Side-chain changes in a minibinder against a phage integrase

The target was a phage integrase from Actinobacillus minor, or possibly one domain of it.

Target sequence: MKIKNAKPKAKDYSLFDGYNLHLLIKPNNSKLWKFIYQSPETGKRIKLSLGKYPFKTLTEAREEARNYYKLLSDGICPKTHLE

Starting binder sequence: SPVVRKYEEKILDFLYNKMIELGHLGLYEDAQDVLTIITEFEHAIKTNKVKEFLKYAKKQLKKFKKKGKKKLVKIAKILIKMVKKLIKIKKENQ

The two are predicted to dock like this:
């Protein structure tokens, strides 16, 4: 994933990184980690914000995403688990 | 309109599920292509430019056919059907 070279565009765009993870790049050059899944509790789509690049690094975002994916494979909703 | 909103969410659920599916198969370029389509669709529903999005989706279908991306061709064909229905629903709830 080439996030170091990602430039802002006139509108939002996103870069896929696997394990339900992507980086949202806003026109103001904000870079936000997003984790997206279907709730095992409600069936609804949930988007978690995992933090800002580069304060939250690619390695940290990937580790967090893998942990949430493991919860999902066990039928546990990451959002509910965090509370 | 709740009916319009519900169908927009149905399209988003379809696209996100396909993107995640492709990611699990290790098809990261294909998953990225679906994510780009998602972002364009989200923009289109925010700006009420769904007809322009239909043209974009048809262009993506042609591109995927040229590149032999069979999974993306199937996804694009279903997406186009759903977007045509969304346009009808929006007209009926106008």
């Amino acid at each position: 994933m080439k996030i170091k070279n990602a430039k802002p565009k006139a509108k939002d765009y996103s870069l896929f990184d696997g394990y339900n993870l992507h980086l949202l790049i806003k026109p103001n050059n904000s870079k936000l980690w997003k984790f997206i899944y279907q709730s095992p509790e409600t069936g609804k789509r949930i988007k978690l914000s995992l933090g800002k690049y580069p304060f939250k690094t690619l390695t940290e975002a990937r580790e967090e995403a893998r942990n949430y994916y493991k919860l999902l494979s066990d039928g546990i909703c990451p959002k509910t688990h965090l509370e | 309109s709740p009916v319009v909103r519900k169908y927009e969410e149905k399209i988003l659920d379809f696209l996100y599920n396909k993107m995640i599916e492709l990611g699990h198969l290790g098809l990261y370029e294909d998953a990225q292509d679906v994510l780009t389509i998602i972002t364009e669709f989200e923009h289109a529903i925010k700006t009420n430019k769904v007809k322009e999005f239909l043209k974009y989706a048809k262009k993506q279908l042609k591109k995927f056919k040229k590149k032999g991306k069979k999974k993306l061709v199937k996804i694009a064909k279903i997406l186009i059907k759903m977007v045509k229905k969304l346009i009808k629903i929006k007209k009926e709830n106008q």

Nothing was tested at the bench, so every structure and every change in binding here is a model's prediction.

The first mutant changed the binder by M19→V, Q32→K, L35→F and H43→L, and it took a large predicted loss. In the starting binder, M19, Q32 and L35 had gathered around the target's F16, Q32 had hydrogen-bonded to the target backbone at S14 and F16, and H43 had rested against target K11. The mutant could not be placed reliably, so we can only suspect that it no longer fitted around that phenylalanine.

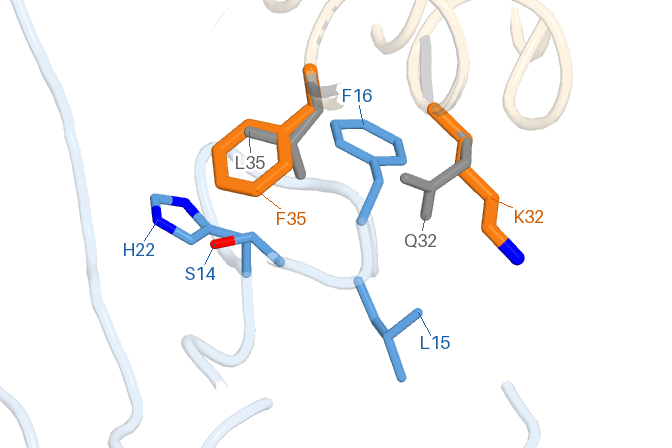
L35→F and Q32→K overlaid on the earlier pose, with old side chains gray, new ones orange, and target S14, L15, F16 and H22 blue. Throughout, dashed lines are the polar contacts of just the one model drawn; some don't hold up in repeat predictions, and the text doesn't count them.

Q32→A with E40→W also brought a large predicted loss, again without a trustworthy pose. Alanine cannot make glutamine's side-chain hydrogen bonds to the target strand, and tryptophan cannot replace the salt bridge from binder E40 to target K11. Either could have mattered.

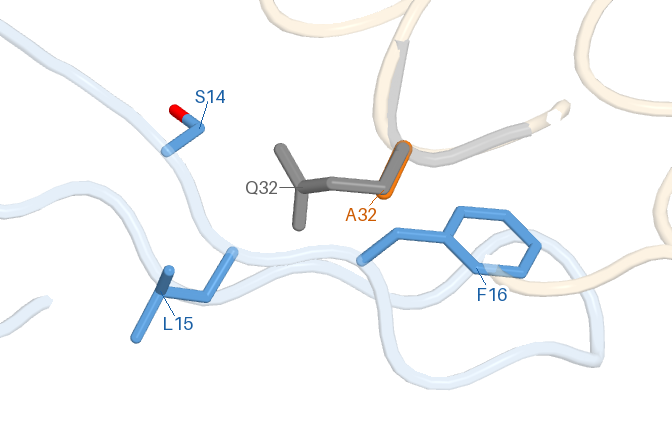
Q32→A overlaid on the earlier pose, beside target S14, L15 and F16.

Next came L12→G, Y16→S, H24→W and T39→L, for a large predicted loss. Binder L12 and Y16 had lain against target R45, with Y16 also touching target I36 and hydrogen-bonding to K47. Binder H24 had bonded to target Y69, while T39 only grazed the surface. The new placement was uncertain, but glycine and serine offer little to pack with and may also have weakened the first helix.

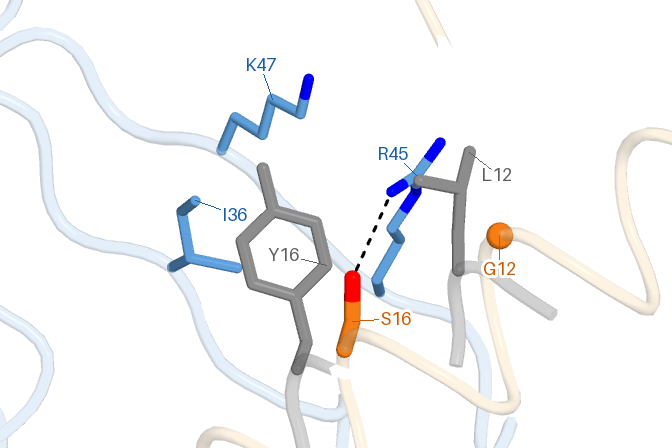
Y16→S and L12→G beside target I36, R45 and K47.

N17→F with K71→H gave a predicted gain, and this mutant replaced the starting design as the incumbent, the one on which further changes were made. In the first helix, N17 had only brushed target Q38, whereas the phenylalanine lay against both Q38 and R45. An aromatic ring can cover the carbon-rich stems of such long polar side chains. Elsewhere, binder H24 gained a hydrogen bond to target N20, and binder Y16 lost its packing against target K47. Binder position 71 had no lasting target contact, though its share was not separated out.

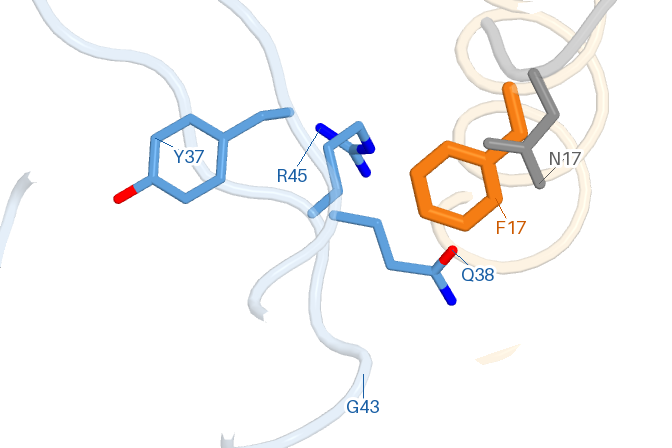
N17→F among target Y37, Q38, G43 and R45.

On that background, I20→V and H43→N produced a predicted loss. Binder I20 had reached target N20 and I36, but the shorter valine reached only N20. The asparagine traded contact with target K11 for a hydrogen bond to the backbone of D12. Perhaps the thinner packing outweighed the new bond.

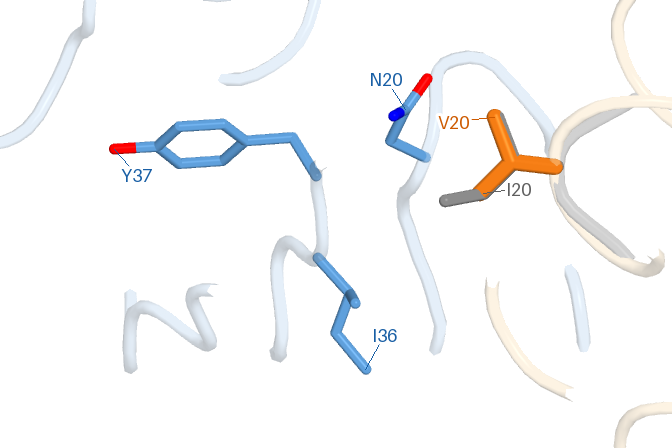
I20→V near target N20, I36 and Y37.

With I20→W and G23→F, the predicted loss was large. The tryptophan hydrogen-bonded to target N20 and spread over Y37 and Q38, while the phenylalanine covered target F16, G18 and Y19, where glycine had hardly reached. Yet binder F17 came away from target Q38 and R45, and binder Y16 lost its bond to target K47. The added bulk may have made its own contacts by displacing more useful ones.

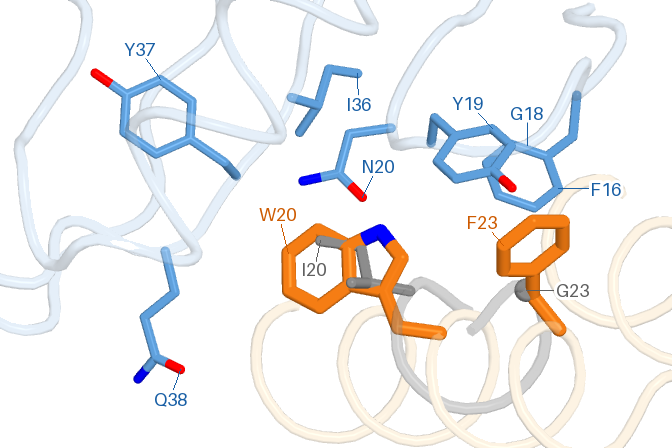
I20→W and G23→F with target F16, G18, Y19, N20, Y37 and Q38.

H24→F paired with E40→M led to a large predicted loss. The new ring still met target Y69 but could not hydrogen-bond to N20. Methionine merely skimmed target K11, where glutamate had formed a salt bridge. This echoed E40→W and suggested that the lysine was best met by an acid.

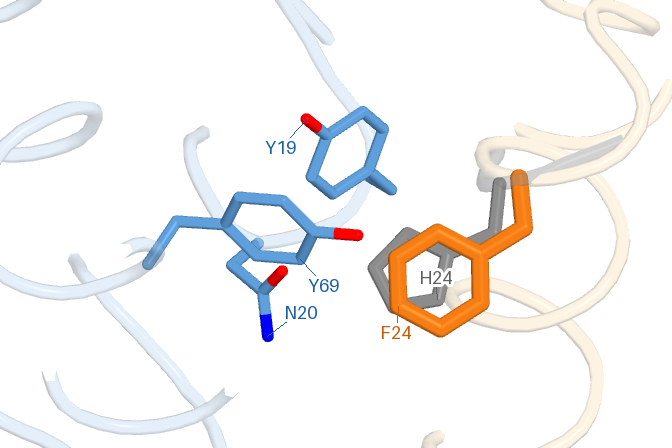
H24→F beside target Y19, N20 and Y69.

The combination of F17→R, I20→P, I38→V and H43→N suffered a large predicted loss. Arginine gave up the ring's packing against target Q38 and R45. Proline touched target Y19 and N20 but left I36, and, lacking a backbone NH, may have distorted the first helix. Consistent with that, binder Y16, M19 and H24 all lost contacts. Binder N43 scarcely reached target K11, and position 38 stayed out of the interface.

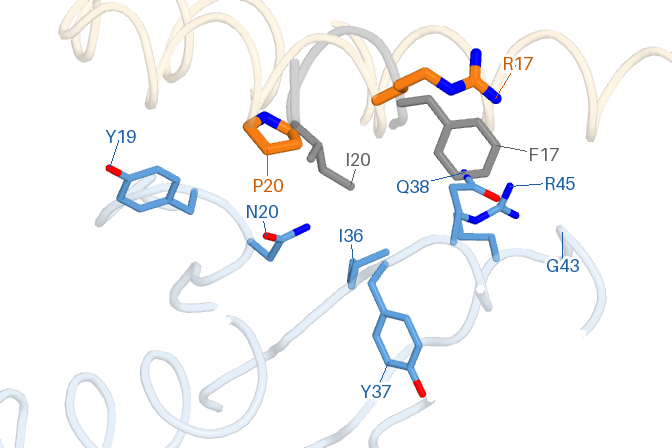
I20→P and F17→R with target Y19, N20, I36, Q38 and R45.

In the second helix, A31→D and T39→S caused a large predicted loss. Aspartate sat against target F16 as alanine had, probably paying a price for putting charge on a nonpolar ring. Serine lost threonine's packing against target D12, and the binder's hydrogen bonds to target K47 and N20 disappeared too.

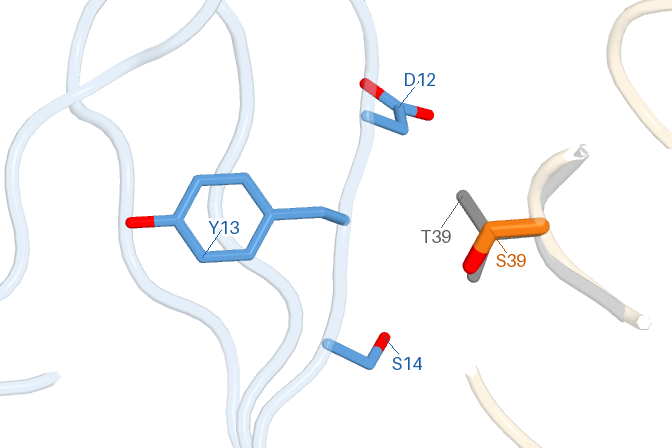
T39→S alongside target D12, Y13 and S14.

L35→F was then paired with E42→D, and the result was a large predicted loss. Leucine had nestled among target S14, L15, F16 and H22. The ring left L15 and H22 and reached target D12, Y13 and L24, which suggested a mismatch of shape. Meanwhile, aspartate kept glutamate's charge but lost the salt bridge to target K47, presumably for lack of reach.

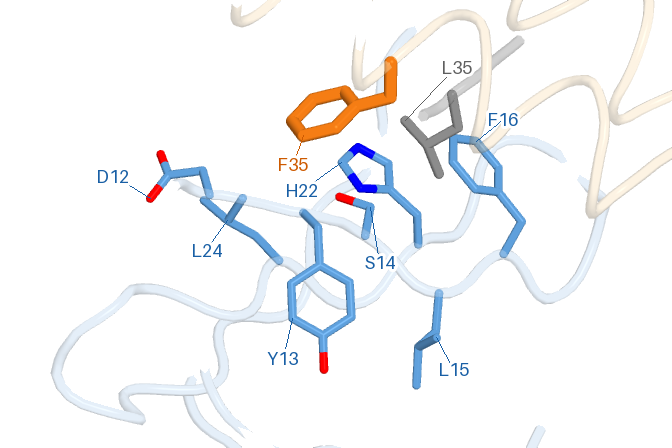
L35→F among target D12, Y13, S14, L15, F16, H22 and L24.

L22→F and Y28→R delivered a predicted gain, and both were carried forward. Binder Y28 had leaned on target F16 and G18, while the arginine instead hydrogen-bonded to the backbone of target D17. Arginine is a long, flexible donor, well suited to a backbone carbonyl. Binder position 22 made no persistent target contact before or after, but an indirect contribution remained possible.

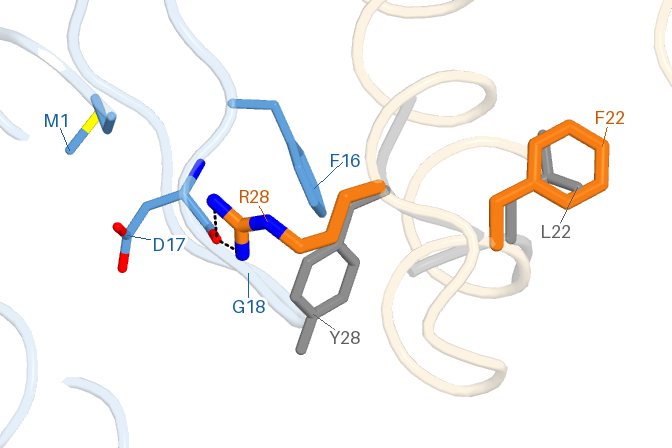
Y28→R and L22→F with target M1, F16, D17 and G18.

E9→D, K10→E, H43→N and I89→T together made a predicted gain and became the incumbent. Binder D9 kept the salt bridge to target R45 and added a backbone hydrogen bond with it. This time, binder N43 both stayed against target K11 and bonded to the backbone of D12. Nearby, binder T39 gained a hydrogen bond to target S14, and binder K46 a salt bridge to target D12. This richer polar network may have outweighed a new like-charge approach between binder R5 and target R45. Binder positions 10 and 89 had no stable target contacts.

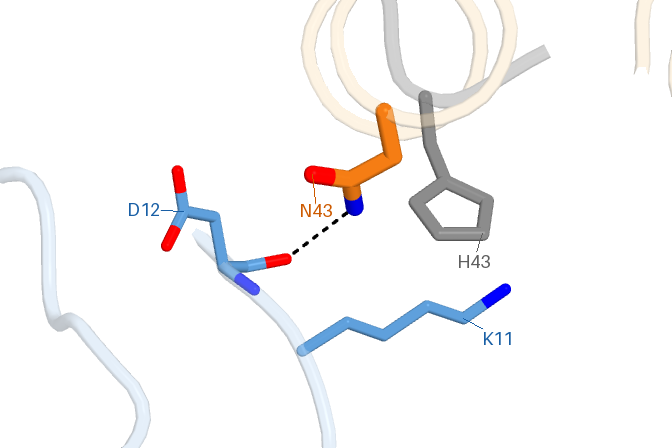
H43→N next to target K11 and D12.

I11→V with H24→A left predicted binding essentially unchanged, so the incumbent stayed. Alanine kept contact with target Y19 but gave up Y69 and the hydrogen bond to N20, while binder position 11 lay outside the interface. The histidine's extra contacts were apparently dispensable here.

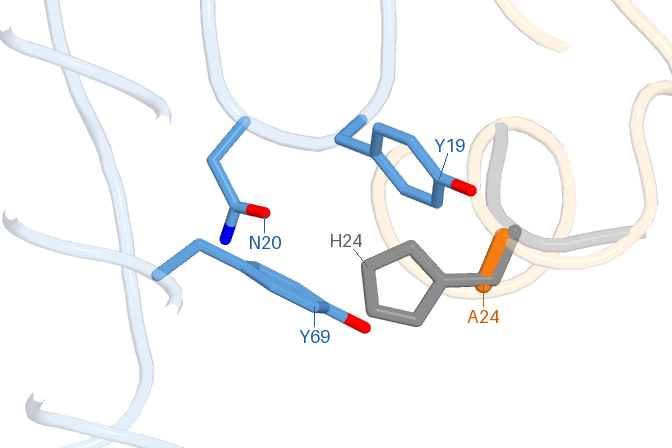
H24→A facing target Y19, N20 and Y69.

P2→S, F17→L, I20→V and H71→K added up to a predicted loss. Leucine did not hold the ring's place on target Q38 and R45, and valine once more fell short of target I36. Neither binder position 2 nor 71 engaged the target, so reduced packing along the first helix seemed the simplest explanation.

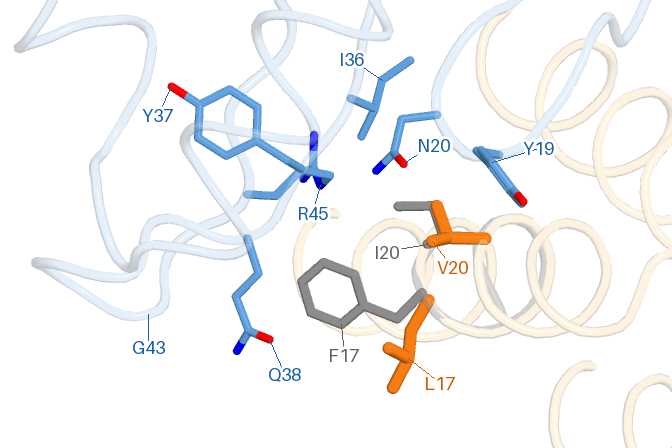
I20→V and F17→L with target N20, I36, Q38 and R45.

For L35→Q with E42→Q, there was a large predicted loss, and no dependable pose emerged. One substitution put a polar amide where leucine had met target L15 and F16, and the other removed the charge that had paired with target K47. These binder positions had again changed together, so their costs could not be told apart.

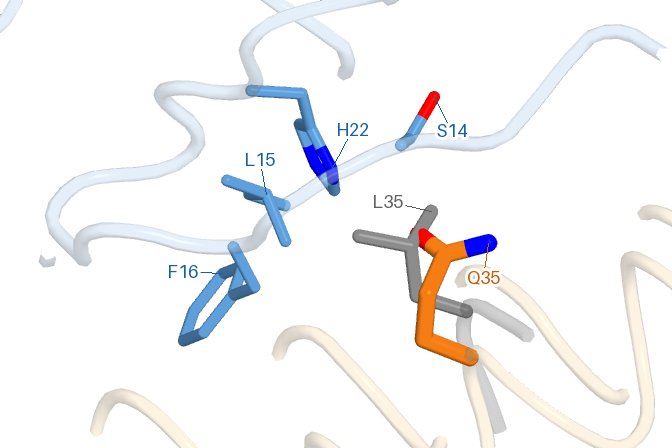
L35→Q near target S14, L15, F16 and H22.

A mutant carrying L12→W, H24→Q, Q32→M and N43→H showed a large predicted loss. Tryptophan still lay against target R45, but the new glutamine only grazed target Y69. Methionine and histidine preserved packing against target F16 and K11, respectively, while the hydrogen bonds from those positions to the target backbone vanished. Occupying the space was apparently not enough, although binder Y16 and L35 also lost contacts.

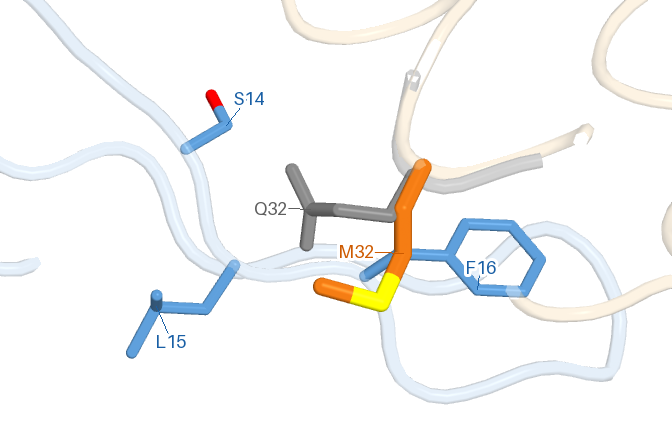
Q32→M beside target S14, L15 and F16.

D9→E, D13→E, E40→I and K46→R resulted in a large predicted loss, with no reliable placement. In the incumbent, binder D9 and D13 had formed salt bridges with target R45, binder E40 with target K11, and binder K46 with target D12. Only isoleucine removed a charge, which made it a suspect, but the other substitutions could have upset the geometry.

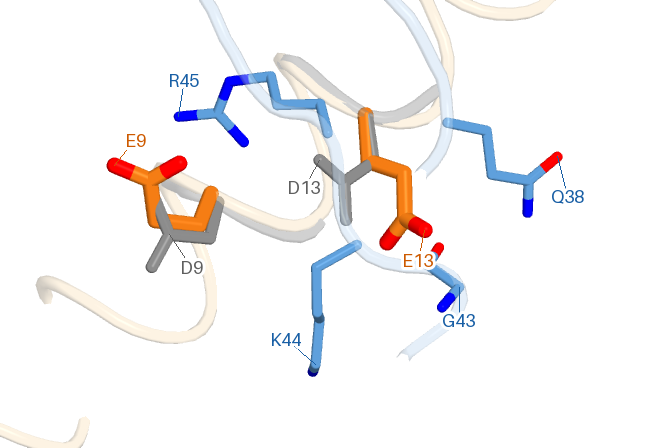
D13→E and D9→E overlaid on the earlier pose, near target Q38, G43, K44 and R45.

The best design overall therefore carried E9→D, K10→E, N17→F, L22→F, Y28→R, H43→N, K71→H and I89→T. It represented a large predicted gain over the start, with a confidently modelled interface.

Final binder sequence: SPVVRKYEDEILDFLYFKMIEFGHLGLREDAQDVLTIITEFENAIKTNKVKEFLKYAKKQLKKFKKKGKKHLVKIAKILIKMVKKLIKTKKENQ

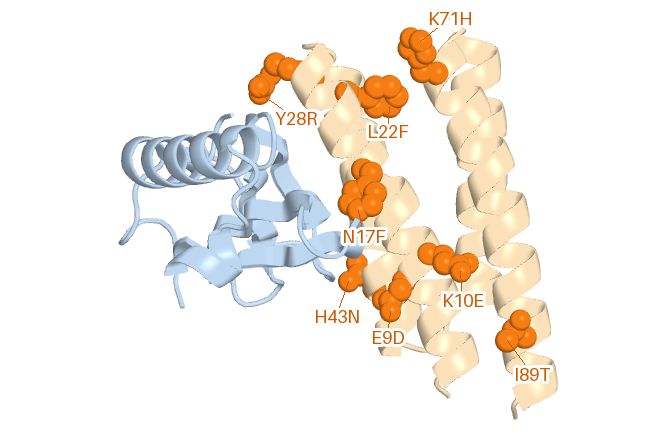
The whole final complex, with the target pale blue, the binder pale orange, and side chains that differ from the start as orange spheres.

So what did this target want? Substitutions always came in groups, so each preference is an inference. On the binder's first helix, the predictions favored acids at 9 and 13 and the packing of L12, Y16 and an aromatic F17 around target R45, with isoleucine at 20 to reach target I36. Around target F16, they favored the binder's nonpolar M19, small A31 and aliphatic L35. They also favored binder R28, Q32, T39 and N43 as hydrogen-bonding partners for the target's stretch from D12 to D17, and glutamates at 40 and 42 facing target K11 and K47.

Binder position 24 tolerated alanine. The predictions argued against proline or added bulk near binder position 20, charge at 31, a ring or an amide at 35, and giving up Q32 or either of those glutamates.